# Designing a minibinder against bacterial S23 ribosomal protein

A phenylalanine sits on one helix of the target, bacterial S23 ribosomal protein, in a site where nonpolar side chains mix with several arginines. All structures and binding outcomes here are computed predictions, not measurements.

Target, possibly one domain of the protein: MAFKFERLEVWQLALNYVDLIYDLSAMLPHSEDYNLKSQIRRAATSISLNIAEGSIGLTDAEQRRFISIAIRSLVETIACLHLIHRRKYLEDLAILRQAYRDGETLFKRLKAFQNALDTSAIREDSPTYEYDEPSPF

Starting binder: MSVETKIYALAFARAAKMFLEHYDKYPDNMTFEELSEYIEKALAIQFPKARKIILKLEAENGGQ

The two are predicted to dock like this:
Amino acid sequence: MAFKFERLEVWQLALNYVDLIYDLSAMLPHSEDYNLKSQIRRAATSISLNIAEGSIGLTDAEQRRFISIAIRSLVETIACLHLIHRRKYLEDLAILRQAYRDGETLFKRLKAFQNALDTSAIREDSPTYEYDEPSPF
Amino acid sequence: MSVETKIYALAFARAAKMFLEHYDKYPDNMTFEELSEYIEKALAIQFPKARKIILKLEAENGGQ
């Protein structure tokens, strides 16, 4: 039914990303506790929850829908990272750049997984996406 | 909350709405690069609008 290996891979990437987002958002000022901090943490947690929800005995179409929700949640975290950068909350950009790169990797892997669900279990090609785009940070 | 903070909060809320509405219309058609570019575009569009709105409201309150 689903690609078990690829789901496990994207699940682990999502957990690592959520951990990184929690570490990054802990550096935000207290004035953001109920704004950016809570927003990015909620969105990040939703990524991993929707990947896990899609693993429960569902049709490919239902699984694809949960993966679509996970991708949208990831996209929301990316928007939050852009704003965190614009607000200049982090003096050292290393963690922000890492989160952006990990977010890009997770996005590409989730899109690949979603596309495999669209074409069913007999998909014959799985091209590797390129990762050479420069970070805006 | 400072004027600058109000401007950023409004700009982000408006830009997030604009971006997510665009993403939701054609979610399968965006590469990561296009997603990143549109986020920055939405912020660039919405920041001056948010600034104008907040400064107008501050001027009205400053007249009190």

The binder meets the target with two helices joined by a loop. Each mutant is made from the best design so far, the incumbent, and compared with it. Replacements are always in the binder and carry forward only when a mutant takes over.

## F19L, Y23H, D28T and F32Y

Binder Phe19 and Tyr23 rest on target Val75, Asp28 pairs with target Arg64 and Lys111, and Phe32 nestles against target Ile78, Tyr100 and Phe107. What happens when all four change?

Predicted affinity decreases sharply, and no reliable pose emerges. Lost salt bridges and reduced packing may both contribute.

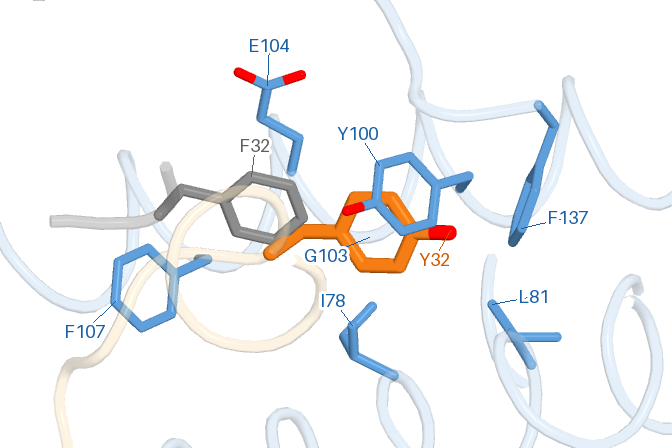
F32Y overlaid on the earlier pose, with the old side chain gray, the new one orange, and target residues including Ile78, Tyr100 and Phe107 blue. Throughout, dashed lines are the polar contacts of just the one model drawn; only those that persist from model to model count as bonds in the text.

## E4K, Y8F, E33M and E40D

Binder Glu4 grazes target Arg87, Tyr8 leans on it, Glu33 lies against target Glu133, and Glu40 bonds to target His82 and Arg86. How does replacing them fare?

The mutant underperforms in silico. Its placement is uncertain, so contacts cannot show which replacement is responsible.

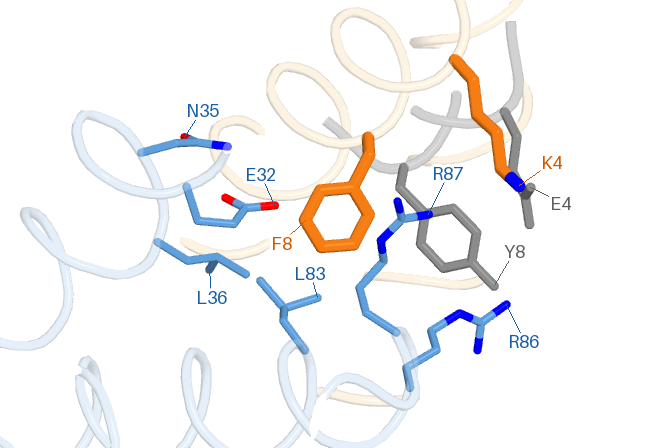
Y8F and E4K near target Leu36, Leu83 and Arg87.

## F19Y, L20F, Y23R and D24L

On the binder's first helix, Phe19 meets target Val75, while Leu20, Tyr23 and Asp24 surround target Arg72. What does recasting this patch do?

It comes out far behind in the prediction, without a settled pose. Removing an acid and adding an arginine beside target Arg72 plausibly turns attraction into repulsion.

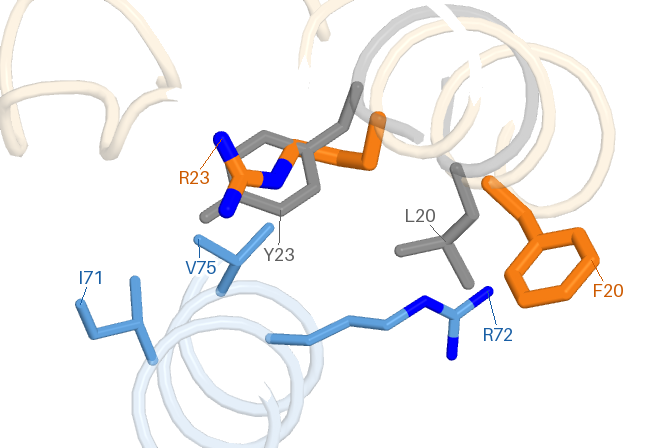
L20F and Y23R overlaid on the earlier pose, beside target Ile71, Arg72 and Val75.

## T31L

Binder Thr31, at the end of the loop, only brushes target Phe107. How does leucine compare?

Leucine is computed to be strongly unfavorable, and the binder cannot be placed with confidence. So faint a contact does not explain this; threonine may instead cap the binder's second helix.

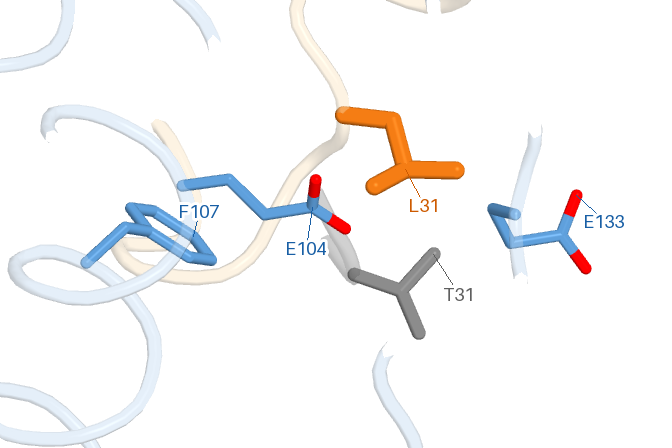
T31L overlaid on the earlier pose, near target Glu104, Phe107 and Glu133.

## E40D

Binder Glu40, on the second helix, hydrogen-bonds to target His82 and forms a salt bridge with target Arg86. What if only this acid is shortened?

Predicted affinity decreases steeply, more than in the earlier mutant containing E40D. No dependable pose results, but with charge unchanged, reach probably matters.

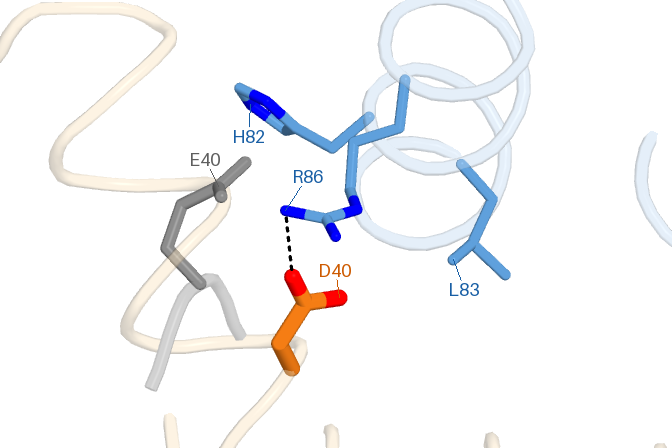
E40D beside target His82, Leu83 and Arg86.

## I39T

Next door, binder Ile39 fits against target Ile78, Ala79 and His82. What does threonine do here?

It underperforms badly in silico, leaving the complex ill defined. A smaller, polar side chain likely covers this mostly nonpolar patch poorly.

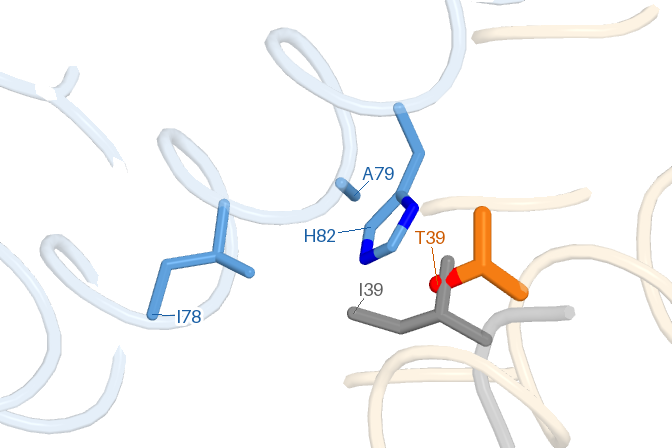
I39T facing target Ile78, Ala79 and His82.

## P27V

In the binder's loop, Pro27 makes a backbone hydrogen bond to target Lys111. Does valine change anything?

The prediction is about level, and the incumbent stays. Val27 has no lasting target contact and binder Phe32 loses touch with target Gly103, suggesting that both interactions are dispensable.

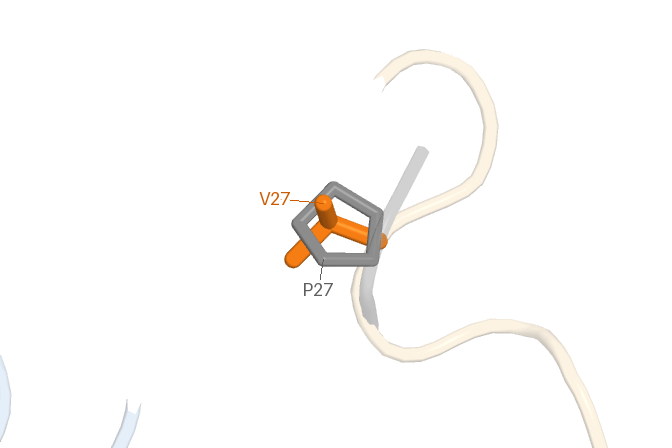
P27V, with no target residue near enough to draw.

## F32Y

Binder Phe32 begins the second helix in a pocket of target Ile78, Tyr100, Gly103, Glu104 and Phe107. What comes of adding just a hydroxyl?

This mutant outperforms the start in silico and becomes the incumbent. Tyr32 keeps most of the packing and hydrogen-bonds to the backbone of target Tyr100, which may explain the gain. Elsewhere, binder Phe19 picks up target Ala79, Leu20 picks up target Glu76, and Ile39 leaves target Ile78.

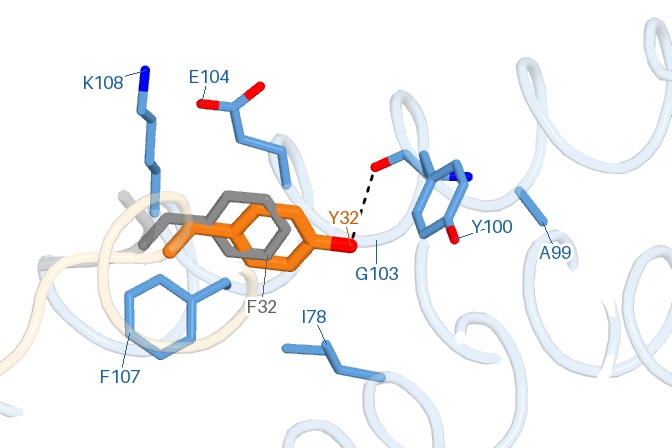
F32Y among target Ile78, Tyr100, Glu104 and Phe107.

## F12N, L20Y, Y23S and M30L

Binder Phe12 covers target Leu36, Ala79, Cys80 and Leu83. Leu20 meets target Glu76, Tyr23 lies on target Arg72 and Val75, and Met30 skims target Phe107. How does exchanging all four turn out?

The set is computed to be highly unfavorable and yields no trustworthy pose. Losing the rings at 12 and 23 plausibly strips away nonpolar packing.

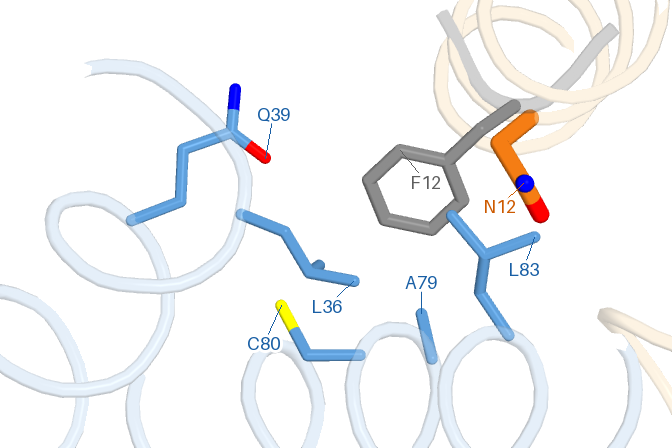
F12N overlaid on the earlier pose, near target Leu36, Ala79, Cys80 and Leu83.

## T5Y, Y8E, F12H and L20K

Binder Thr5 lightly touches target Arg87 and Tyr8 presses on it, while Phe12 and Leu20 sit as just described. What does a more charged first helix bring?

Predicted affinity decreases greatly, with no clear binding arrangement. Polar histidine may suit the patch around target Leu83 poorly, though it is not tested alone.

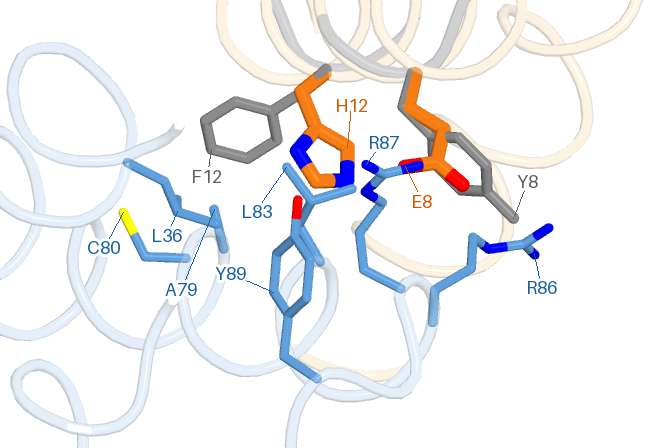
F12H and Y8E overlaid on the earlier pose, near target Cys80, Leu83 and Arg87.

## Y23L

Binder Tyr23 lies across target Arg72 and Val75. How does leucine serve in its place?

The mutant comes out far behind in the prediction and lacks a reliable pose. Every replacement tried here accompanies a large loss, suggesting that tyrosine's broad ring or hydroxyl matters.

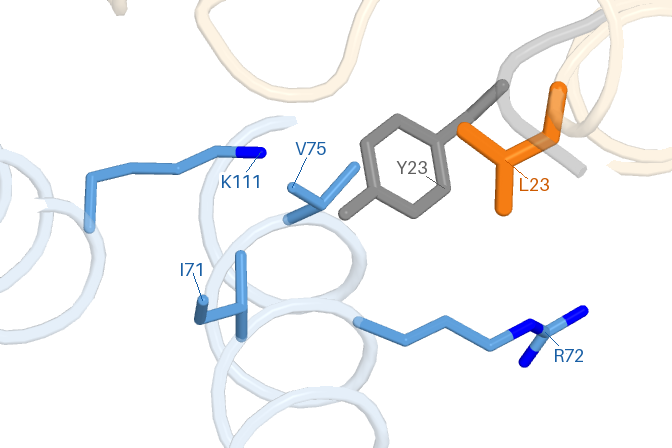
Y23L overlaid on the earlier pose, beside target Ile71, Arg72 and Val75.

## I39W

In the incumbent, binder Ile39 touches target Ala79 and His82. What about a much larger side chain?

Tryptophan underperforms by a wide margin in silico, with its placement unresolved. Taken with I39T, this points to a snug site that favors a medium-sized nonpolar residue.

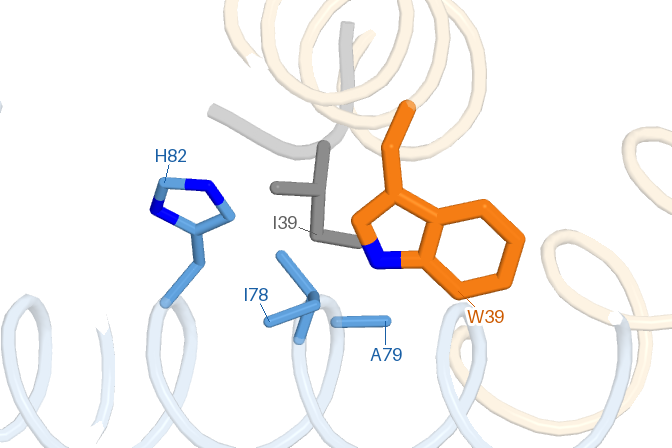
I39W beside target Ile78, Ala79 and His82.

## E4Q, T5D, S36Y and F47W

Binder Glu4 and Thr5 graze target Arg87, Ser36 hydrogen-bonds to target His82, and Phe47 rests on target Arg86. Where do these replacements lead?

Predicted affinity decreases markedly, and no pose is convincing. Bigger rings at 36 and 47 could crowd the second helix against the target.

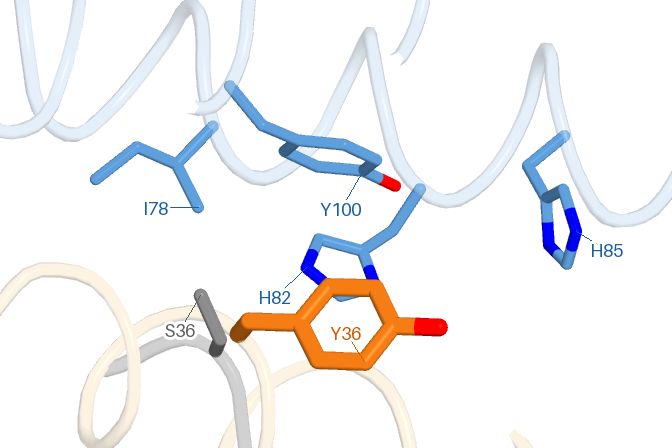
S36Y overlaid on the earlier pose, near target Ile78, His82 and Tyr100.

## Y32N

Binder Tyr32 occupies the pocket beside target Phe107 and bonds to the backbone of target Tyr100. How does asparagine, also able to hydrogen-bond, compare?

It is computed to be very unfavorable, giving no firm pose. Since phenylalanine and tyrosine both fit, the pocket probably needs a ring's bulk.

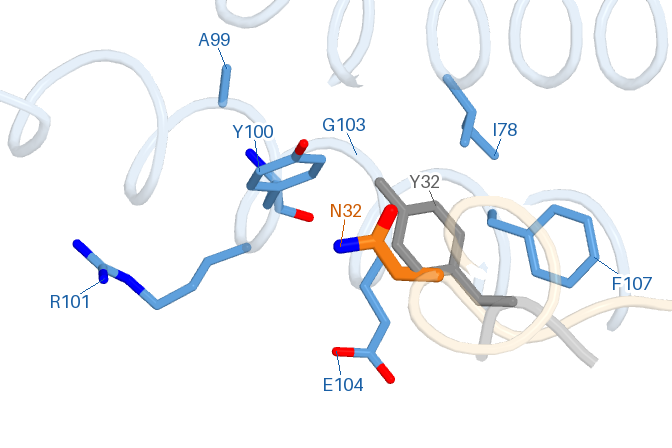
Y32N overlaid on the earlier pose, among target Ile78, Tyr100 and Phe107.

## E4M, Y8I, D24T and D28E

Binder Glu4 and Tyr8 sit by target Arg87, while Asp24 and Asp28 form salt bridges with target Arg72 and Lys111, respectively. What follows from changing them together?

In the prediction, the mutant comes out far behind. Its position is uncertain, but losing the charge at 24 is one possible cause.

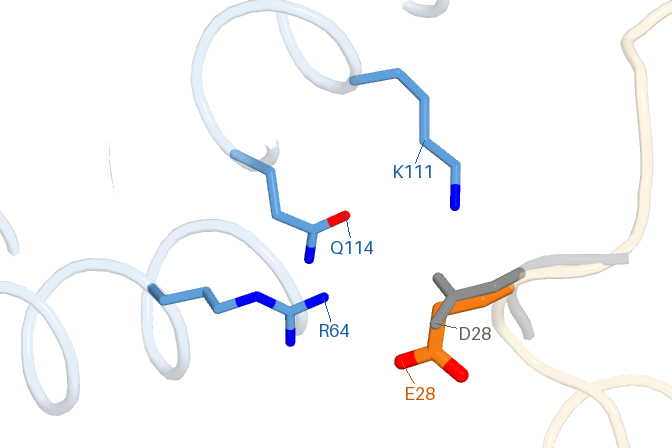
D28E overlaid on the earlier pose, near target Arg64, Lys111 and Gln114.

## Y8T, F19V, P27G and Y32F

Binder Tyr8 leans on target Arg87, Phe19 covers target Val75 and Ala79, Pro27 bonds to target Lys111, and Tyr32 fills the pocket by target Phe107. How do four smaller residues fare?

Predicted affinity increases greatly, making this the incumbent. Thr8 hydrogen-bonds to target Arg87 and touches target Leu83, Val19 hardly reaches target Val75, and Gly27 keeps the backbone bond. Phe32 stays in its pocket without the hydroxyl's bond. Among other shifts, binder Tyr23 trades target Arg72 for Ile71, and binder Asp28 loses its salt bridge to target Lys111.

The first helix may seat better, but no single replacement earns the credit. Tyrosine at 32, helpful earlier, is not essential in this setting.

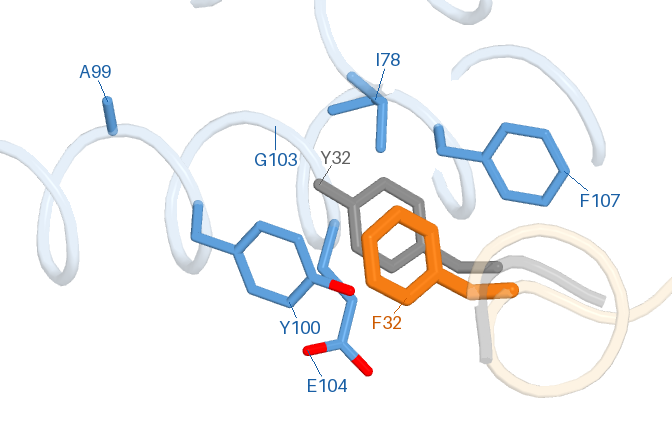
Y32F among target Ile78, Tyr100, Glu104 and Phe107.

## E33G

Binder Glu33 sits near the like charge of target Glu104. What does removing its side chain do?

Predicted affinity is essentially unchanged, so Glu33 stays. Glycine makes no persistent contact; perhaps the repulsion is minor, or its relief is offset by a less stable helix.

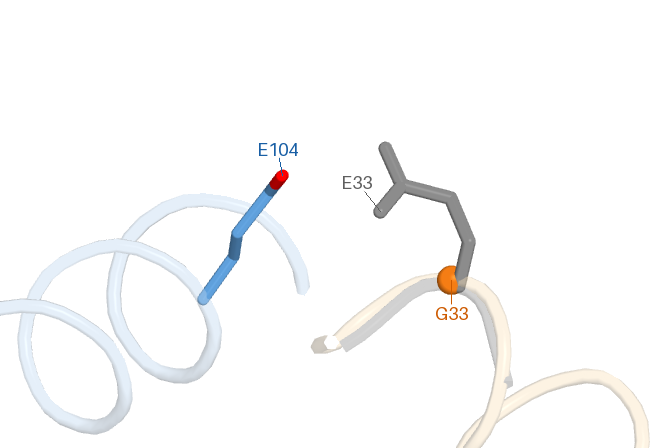
E33G beside target Glu104.

## A9V, A16L, A44D and I45E

Binder Ala9 just reaches target Asn35, while binder Ala16, Ala44 and Ile45 have no regular partner. What does changing these positions bring?

The mutant comes out ahead in the prediction, and all four replacements are kept. Leu16 lies against target Glu76 and Asp44 forms a salt bridge with target Arg86, whereas Val9 and Glu45 add no contact. Binder Glu40 also regains its bridge to that arginine, and Leu43 moves onto it from target Leu83. Added packing and charge pairing probably help, though neither is isolated.

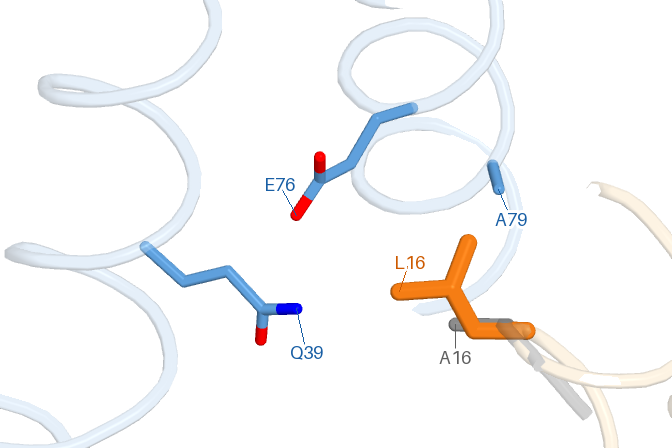
A16L near target Gln39, Glu76 and Ala79.

## What this target wants from a binder

The best design carries Y8T, A9V, A16L, F19V, P27G, A44D and I45E, and far outperforms the start in silico, with a confidently modelled interface.

Final binder: MSVETKITVLAFARALKMVLEHYDKYGDNMTFEELSEYIEKALDEQFPKARKIILKLEAENGGQ

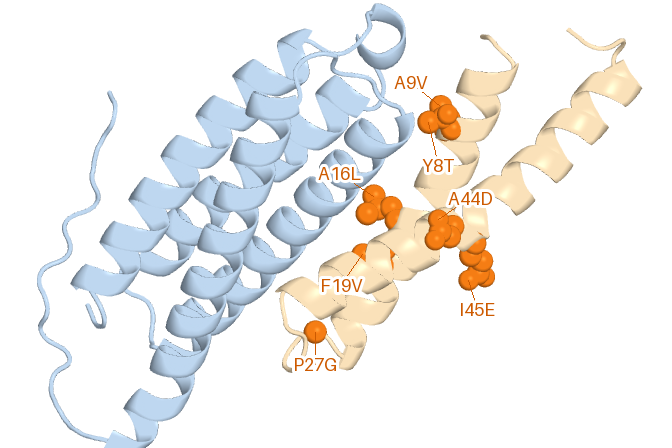
The final complex, with the target pale blue, the binder pale orange, and side chains that differ from the start as orange spheres.

The predictions favor a nonpolar center: an aromatic ring at binder position 32 beside target Phe107, a medium-sized side chain such as Ile39 over target Ile78 and Ala79, and Tyr23 across target Val75. Binder Phe12 on target Cys80 and Leu83, with leucines at 16, 20 and 35, extends the packing, although none of these is tested alone.

Around that center, they favor acids facing the target's arginines: binder Asp24 at target Arg72, Asp28 at target Arg64, and Glu40 and Asp44 at target Arg86. Small hydroxyl-bearing residues add hydrogen bonds, from binder Thr8 to target Arg87 and from binder Ser36 to target His82 and Tyr100.

Binder positions 27 and 33 appear tolerant. The predictions argue against giving up the ring at 23 or 32, putting a polar or bulky residue at 39, shortening Glu40, or swapping Thr31 for leucine.